Side-chain changes in a minibinder against the CHD1L macro domain

The target is the macro domain of human chromodomain-helicase-DNA-binding protein 1-like (CHD1L).

Target sequence: SAELDYQDPDATSLKYVSGDVTHPQAGAEDALIVHCVDDSGHWGRGGLFTALEKRSAEPRKIYELAGKMKDLSLGGVLLFPVDDKESRNKGQDLLALIVAQHRDRSNVLSGIKMAALEEGLKKIFLAAKKKKASVHLPRIGHATKGFNWYGTERLIRKHLAARGIPTYIYYFPRSKSAVLHSQSSSSSSRQLVP

Starting binder sequence: MEREEERERERNREFVKEQRKLLRELGDEYERRSPRWTEEDRKEFATLFMQIAGGDRDEVPELMRQMDALLRRAR

Folding the sequences together gives this model.
């Protein structure tokens, strides 16, 4: 039947990919690029924040506007297309920002709030299913306080890969040493190459 | 068949470009007018704005009708 063609025959359709998540290896399919951000409305520095700005100024503008509108609640997702001269010839890239970290009044950044991440991933699932898109994620939380990749990957698998969404986790091989230089980050991915 | 796919891709790219311009214009409208709005109107704007930003070509026209109605009634 038609459903056999739409289902990943393996509930473990989570794959690790060497590469830059801001240029997802999605072939002709639409792709959701996931980035975790804090609730402050102030765009981060280094890592994925810098890489995204190199593609387009629009993600920062939309994120900062959402902050001004007080629309950055933990667990929320901001979803919008990314289009520039580096866009793939087929398939549309979309950026999905999960508000997964809290920045307090003293400007101290939390680690990844796992409940917020889970809520965001549920929203990512709905969006990816609707658009028939694959989901492309960095190693969320890699450079953050309390980094818990086992728990994070489990949530990604539970809400995306196990539910039939093609899911890709991106890393750079350490042998290149050509890393995106990172600083203190308001979000999780600044040290992760890419 | 492949020429039809190419035309559809071009229409989608044009849609995204128009979306980007629309979102900039709506953002400017928010910056200019929102200080005088009620909290409810600001929240409704934010919800519609993000729905428009993530919306497909088929969804955006209705969402914009709702946004236009909000902008007409907000002070």
């Amino acid at each position: 039947s038609a459903e056999l063609d739409y289902q990943d025959p393996d509930a473990t359709s989570l794959k690790y990919v060497s590469g830059d998540v801001t240029h997802p290896q999605a072939g002709a399919e639409d792709a959701l690029i996931v980035h975790c951000v804090d609730d402050s409305g102030h765009w981060g520095r280094g890592g994925l924040f810098t890489a995204l700005e190199k593609r387009s100024a629009e993600p920062r503008k939309i994120y900062e506007l959402a902050g001004k509108m007080k629309d950055l609640s933990l667990g929320g997702v901001l979803l919008f297309p990314v289009d520039d001269k580096e866009s793939r010839n087929k398939g549309q890239d979309l950026l999905a920002l999960i508000v997964a970290q809290h920045r307090d009044r003293s400007n101290v950044l939390s680690g990844i709030k796992m409940a917020a991440l889970e809520e965001g991933l549920k929203k990512i699932f709905l969006a990816a299913k609707k658009k028939k898109a694959s989901v492309h994620l960095p190693r969320i939380g890699h450079a953050t306080k309390g980094f818990n990749w086992y728990g994070t990957e489990r949530l990604i698998r539970k809400h995306l890969a196990a539910r039939g969404i093609p899911t890709y986790i991106y890393y750079f091989p350490r042998s290149k040493s050509a890393v995106l230089h990172s600083q203190s980050s308001s979000s999780s991915s600044r040290q992760l190459v890419p | 068949m492949e020429r039809e796919e190419e035309r559809e891709r071009e229409r989608n790219r044009e849609f995204v470009k128009e979306q980007r311009k629309l979102l900039r214009e709506l953002g400017d409208e928010y910056e200019r007018r929102s200080p005088r709005w009620t909290e409810e109107d600001r929240k409704e704007f934010a919800t519609l704005f993000m729905q428009i930003a993530g919306g497909d070509r088929d969804e955006v026209p209705e969402l914009m009708r709702q946004m236009d109605a909000l902008l007409r009634r907000a002070r």

All structures and binding effects described here are computed predictions, and none has been measured.

1. The starting binder is the first template. Its arginine 9, lying against the like-charged target Lys90, changes to glutamine, and glutamate 59, salt-bridged to target Lys130, to aspartate. The result is a slight predicted loss. Asp59 keeps the bridge while Gln9 only grazes Lys90, so lost packing may outweigh any relief of repulsion.

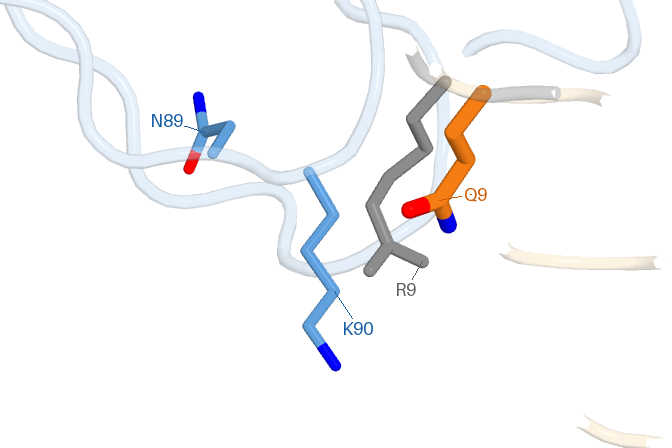
Arginine 9 to glutamine near target Asn89 and Lys90, with the old side chain gray, the new one orange and target residues blue. These views use one predicted model apiece and draw its polar contacts as dashes; the text goes by what most predictions agree on, which may be fewer bonds.

2. Arginine 20 changes to tyrosine and leucine 23 to isoleucine. The arginine touches target Glu58 and pairs with Asp83; the leucine hardly reaches target Ile62. A predicted gain makes this the template. Tyr20 lies against target Glu58, Pro81 and Val82 and hydrogen-bonds to the backbone of Pro81 and Asp83, while Ile23 meets Ile62. Added packing from either change could be responsible.

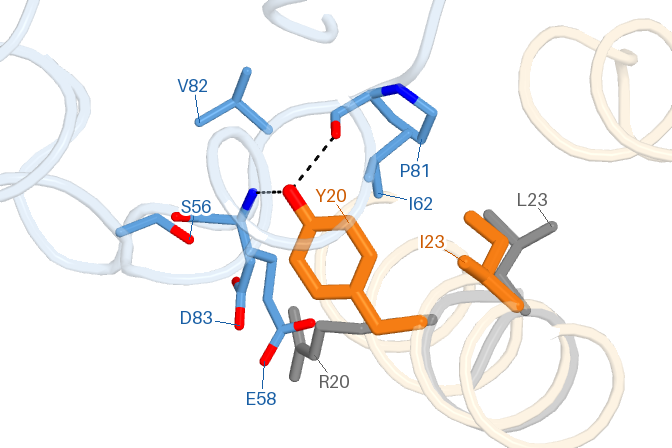
Arginine 20 to tyrosine and leucine 23 to isoleucine, with target Glu58, Ile62, Pro81 and Asp83.

3. Four changes come together: lysine 17 to arginine, isoleucine 23 back to leucine, methionine 50 to phenylalanine and glycine 54 to alanine. Lys17 has no steady partner; the others contact target Ile62, Leu78 and the Leu79 backbone, respectively. The design shows a slight predicted gain and becomes the template. Phe50 spans target Ile62, Ala66 and Leu78, and Ala54 touches target Leu79 while its backbone bonds to Lys131. Fuller coverage of this nonpolar patch probably helps.

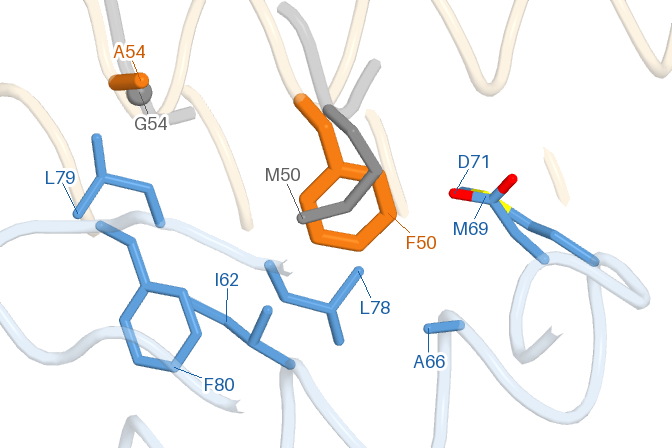
Methionine 50 to phenylalanine and glycine 54 to alanine, with target Ile62, Ala66, Leu78 and Leu79.

4. This design changes arginine 9 to asparagine, arginine 13 to tyrosine, tyrosine 20 to aspartate and glutamate 59 to methionine. On the target, the arginines touch Lys90 and Asp84, the tyrosine Glu58, Ile62 and Pro81, and the glutamate Lys130. A large predicted loss follows. The binder cannot be placed reliably, so no contacts explain it, although Asp20 might be repelled by target Glu58 and Asp83.

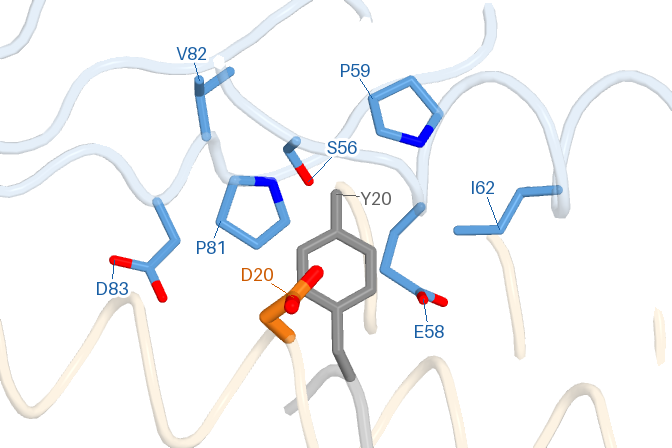
Tyrosine 20 to aspartate, with target Glu58, Ile62, Pro81 and Asp83.

5. Glutamate 5, resting on target Lys90, changes to glutamine, and alanine 54, against target Leu79, to isoleucine. Predicted binding is essentially unchanged, and the template stays. Ile54 adds packing with target Phe80, Leu94 and Lys131, while Gln5 nearly leaves Lys90. Position 54 seems to have room for bulk without clearly rewarding it.

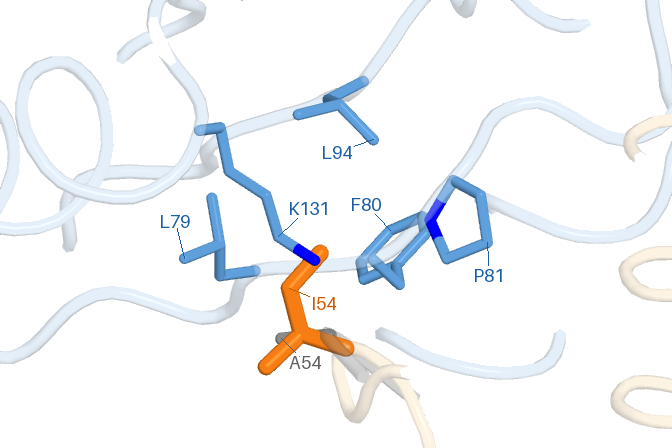
Alanine 54 to isoleucine, with target Leu79, Phe80, Leu94 and Lys131.

6. Tyrosine 30, which touches target Met69, changes to phenylalanine, and glutamate 59, the partner of target Lys130, to tyrosine. Together they give a predicted loss. Phe30 keeps Met69 and adds target Lys68, but Tyr59 finds no lasting contact, making the missing salt bridge the likelier cause.

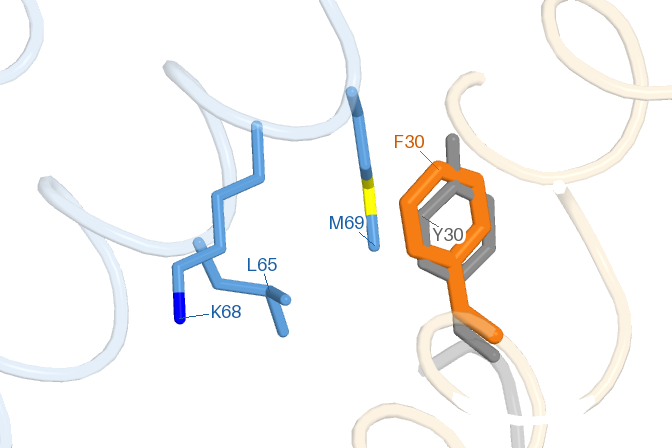
Tyrosine 30 to phenylalanine, with target Leu65, Lys68 and Met69.

7. Tyrosine 20, lying on target Glu58, Ile62 and Pro81, changes to arginine, and aspartate 56, a loop residue paired with target Lys131, to serine. The outcome is a predicted gain, and this design becomes the template. Arg20 bridges both target Glu58 and Asp83, binder Arg17 pairs with target Asp84, and Ser56 has no steady partner. Matching this acidic patch plausibly helps, but design 2 gained with the reverse change at position 20, so the accompanying residues may matter too.

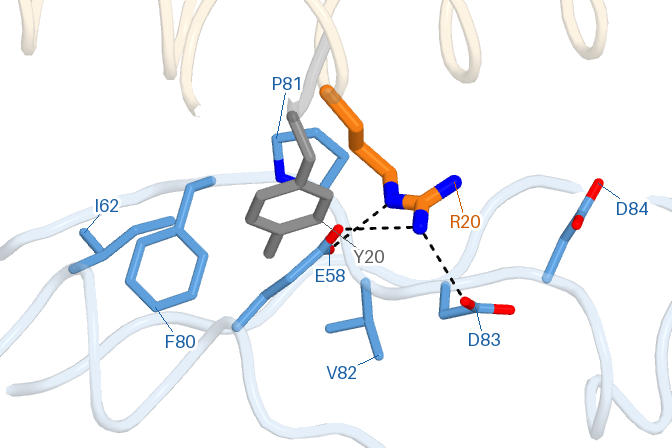
Tyrosine 20 to arginine, with target Glu58, Pro81, Asp83 and Asp84.

8. Valine 16, against target Pro81 and Gln92, changes to tyrosine. Three residues without steady target contacts also change: glutamate 5 to arginine, lysine 21 to glutamate and arginine 36 to serine. The prediction stays about level. Tyr16 additionally reaches target Leu94 and hydrogen-bonds to Lys131, but binder Arg20 loses its bridge to target Glu58, perhaps cancelling the benefit.

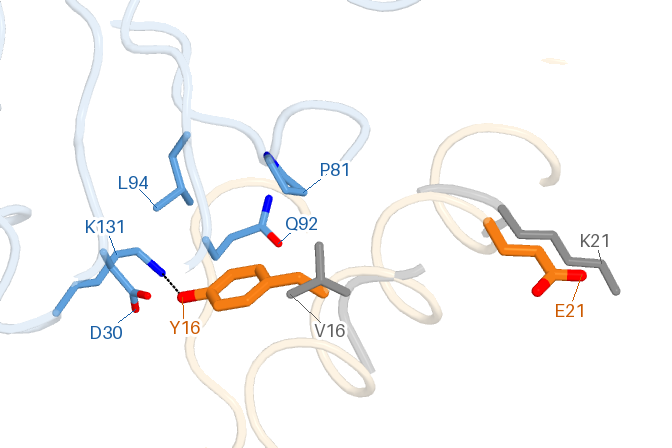
Valine 16 to tyrosine and lysine 21 to glutamate, with target Pro81, Gln92, Leu94 and Lys131.

9. Glutamine 19, on target Pro81, changes to phenylalanine, and phenylalanine 50, on target Ile62, Ala66 and Leu78, to tryptophan. This brings a predicted loss. Both keep their partners, and Trp50 adds target Met69 and a hydrogen bond to Asp71. These contacts do not explain the result, though several are lost along the binder's first helix.

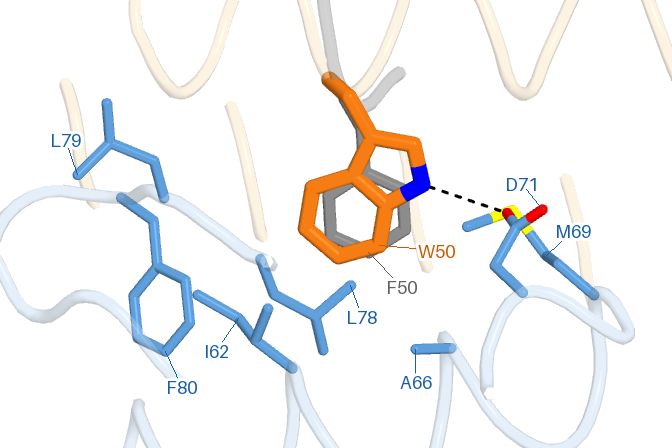
Phenylalanine 50 to tryptophan, with target Ile62, Ala66, Met69, Asp71 and Leu78.

10. Valine 16 changes to tryptophan and phenylalanine 50 to asparagine. The valine touches target Pro81 and Gln92, the phenylalanine Ile62, Ala66 and Leu78. A loss is predicted. Trp16 adds target Leu94, whereas Asn50 makes only a hydrogen bond to target Asp71, probably a poor exchange for burying a nonpolar surface.

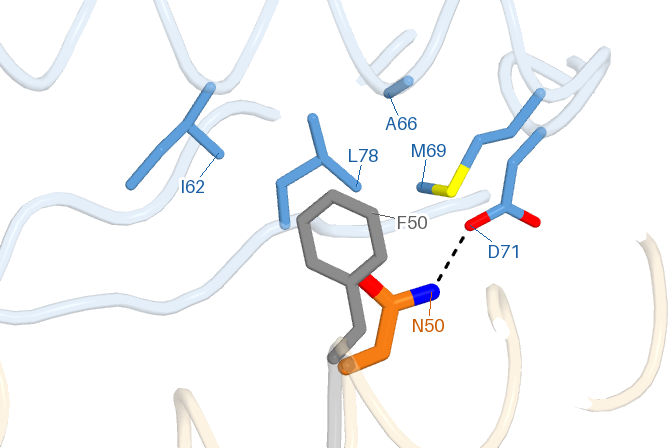
Phenylalanine 50 to asparagine, with target Ile62, Ala66, Asp71 and Leu78.

11. Asparagine 12, which brushes target Gln92, changes to glutamate, as does lysine 21, which has no steady partner. Neither gain nor loss is predicted. The new side chains remain just as uninvolved, suggesting that these peripheral positions tolerate negative charge.

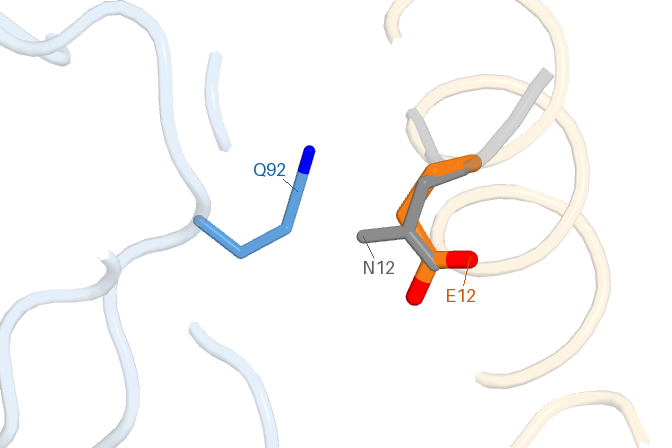
Asparagine 12 to glutamate, beside target Gln92.

12. Valine 16, on target Pro81 and Gln92, and phenylalanine 49, on target Leu65 and Met69, each change to tyrosine. Predicted binding holds steady. Both retain their packing, and Tyr16 hydrogen-bonds to target Asp30. Losses elsewhere, including the bridge from binder Arg17 to target Asp84, may offset that bond.

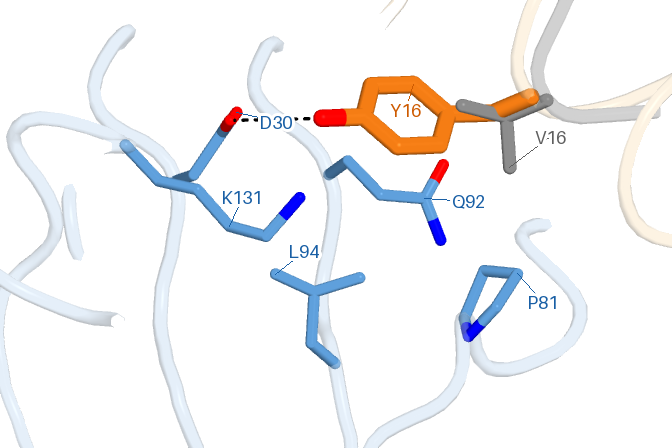
Valine 16 to tyrosine, with target Asp30, Pro81 and Gln92.

13. The changes are valine 16 to tyrosine, leucine 23 to tryptophan, phenylalanine 50 to methionine and alanine 53 to phenylalanine. On the target, the valine touches Pro81 and Gln92, the leucine skims Pro81, the phenylalanine covers the Ile62 patch and the alanine meets Phe80. The predicted loss is large. Trp23 spreads over target Ile62 and Leu79 to Pro81, Phe53 loses Phe80, and binder Arg20 loses its bridges to target Glu58 and Asp83. The added rings may crowd the center of the interface.

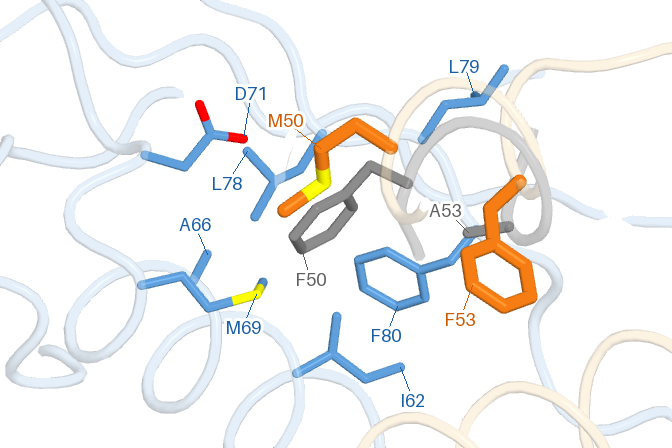
Phenylalanine 50 to methionine and alanine 53 to phenylalanine, with target Ala66, Leu78, Leu79 and Phe80.

14. Asparagine 12, at the edge of target Gln92, changes to glutamate, and lysine 43, without a regular target contact, to glutamine. The predicted effect is neutral. Neither finds a new partner, which fits a minor role for both positions.

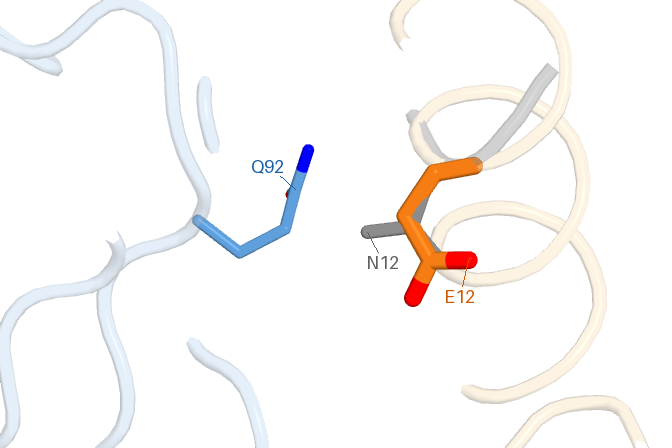
Asparagine 12 to glutamate, with target Gln92.

15. Arginine 20, bridging target Glu58 and Asp83, changes to lysine, and glycine 55, just within reach of target Lys131, to tryptophan. The design suffers a large predicted loss. Lys20 touches Glu58 and the Asp83 backbone but forms neither salt bridge, and Trp55 leans on target Lys130. Lysine may be unable to span two acids as arginine's broad tip does, and replacing a loop glycine may add strain.

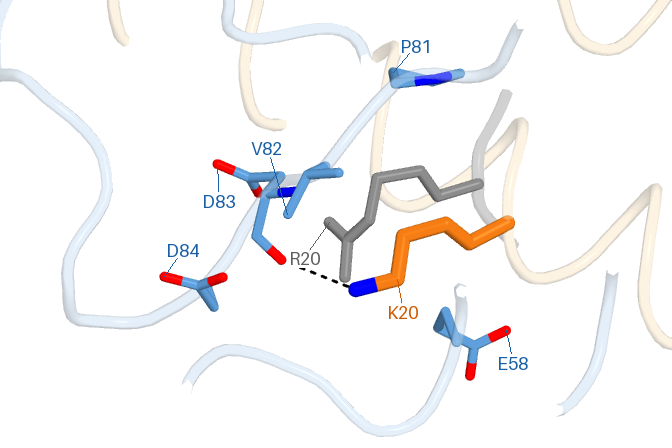
Arginine 20 to lysine, with target Glu58, Pro81 and Asp83.

16. This design changes valine 16 to arginine, arginine 17 to lysine, glycine 27 to isoleucine and alanine 53 to phenylalanine. Their target neighbors are, in order, Pro81 with Gln92, Asp84, Leu65 (faintly) and Phe80. A large loss is predicted. Arg16 pairs with target Asp30, Lys17 has no partner, Ile27 meets target Glu58 and Ile62, and Phe53 lies on target Phe80 and Pro81. The binder shifts, possibly pushed by bulk at two formerly small positions.

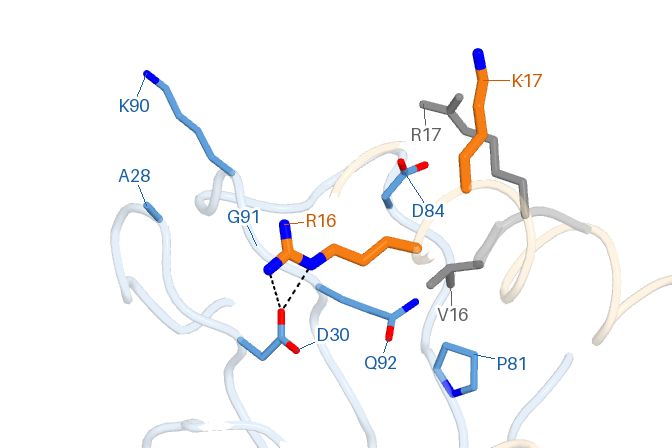
Valine 16 to arginine and arginine 17 to lysine, with target Asp30, Asp84 and Gln92.

17. Asparagine 12, scarcely touching target Gln92, changes to glutamine, and arginine 20, paired with target Glu58 and Asp83, to histidine. The result is a large predicted loss. Gln12 makes no steady contact, and His20 packs against both acids without forming salt bridges. Since position 12 tolerates glutamate, the shorter, mostly neutral histidine is the likelier cause.

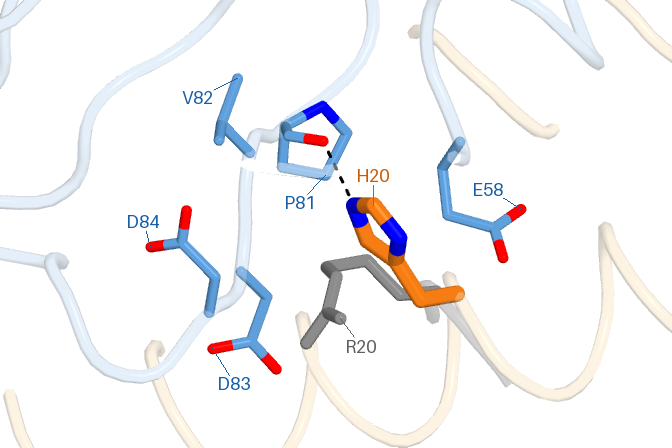
Arginine 20 to histidine, with target Glu58, Pro81 and Asp83.

18. Alanine 53, on target Phe80, changes to histidine, and alanine 54, contacting target Leu79 and Lys131, to serine. The pair produces a large predicted loss. His53 touches target Ile62 and Phe80, while Ser54 keeps Leu79 but loses the backbone bond to Lys131. Burying polar groups against this nonpolar surface is probably costly.

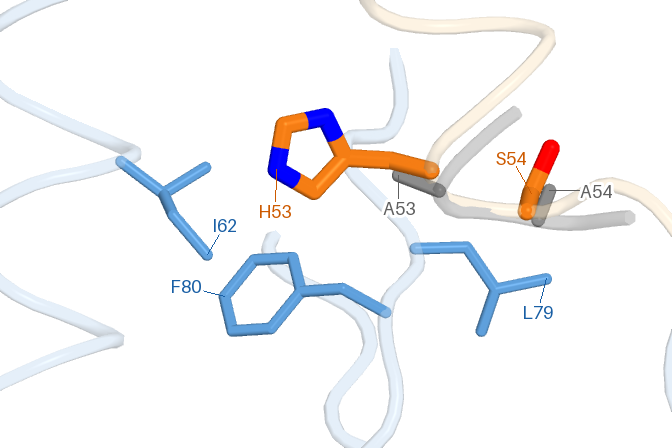
Alanine 53 to histidine and alanine 54 to serine, with target Ile62, Leu79 and Phe80.

19. Glutamate 31, salt-bridged to target Lys68, changes to leucine, and phenylalanine 45, on target Met69, to tyrosine. A predicted loss results. Tyr45 keeps Met69, while Leu31 moves to target Leu65. The lost charge pair may be responsible, although binder Arg20 also gives up its bridge to target Glu58.

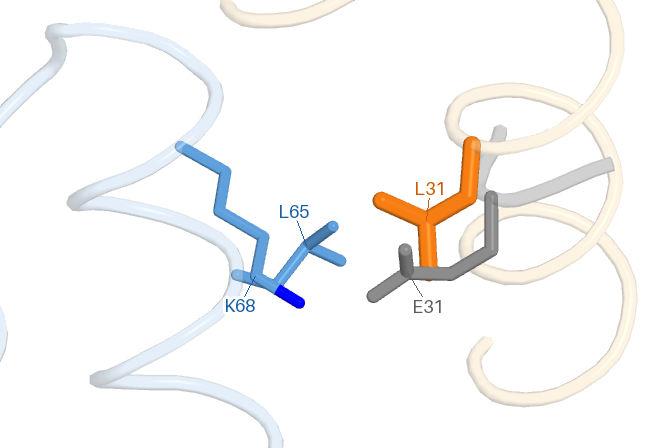
Glutamate 31 to leucine, with target Leu65 and Lys68.

Design 7 is the best overall, with a confidently modelled interface and a large predicted gain over the start. Its net changes are lysine 17 to arginine, methionine 50 to phenylalanine, glycine 54 to alanine and aspartate 56 to serine.

Final binder sequence: MEREEERERERNREFVREQRKLLRELGDEYERRSPRWTEEDRKEFATLFFQIAAGSRDEVPELMRQMDALLRRAR

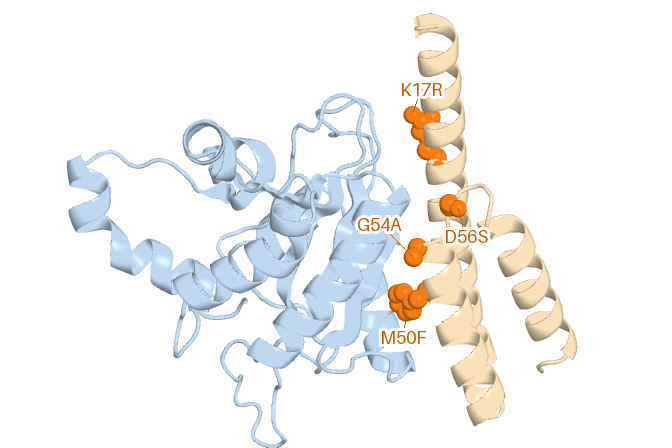
The final complex, with the target pale blue, the binder pale orange and side chains that differ from the start as orange spheres.

The predictions favor a nonpolar center flanked by matched charges, although every design combines changes, so individual roles are inferred. In the center, binder Phe50 covers target Ile62, Ala66 and Leu78, and the binder's aromatic Tyr30, Phe45 and Phe49 gather around target Leu65 and Met69. Alanine suits position 53 against target Phe80, while position 54 accepts alanine or isoleucine. Around this center, the favored binder has arginines at 17, 20 and 24 facing target Glu58, Asp83 and Asp84, and glutamates at 31 and 59 facing target Lys68 and Lys130. Tyrosine is also workable at 20, and is tolerated at 16 and 49.

Predicted losses argue against aspartate, lysine or histidine at 20, asparagine or tryptophan at 50, rings at 53, and uncharged residues at 31 or 59. Extra contacts from a larger side chain are no assurance of a predicted gain, because they often come with lost contacts elsewhere.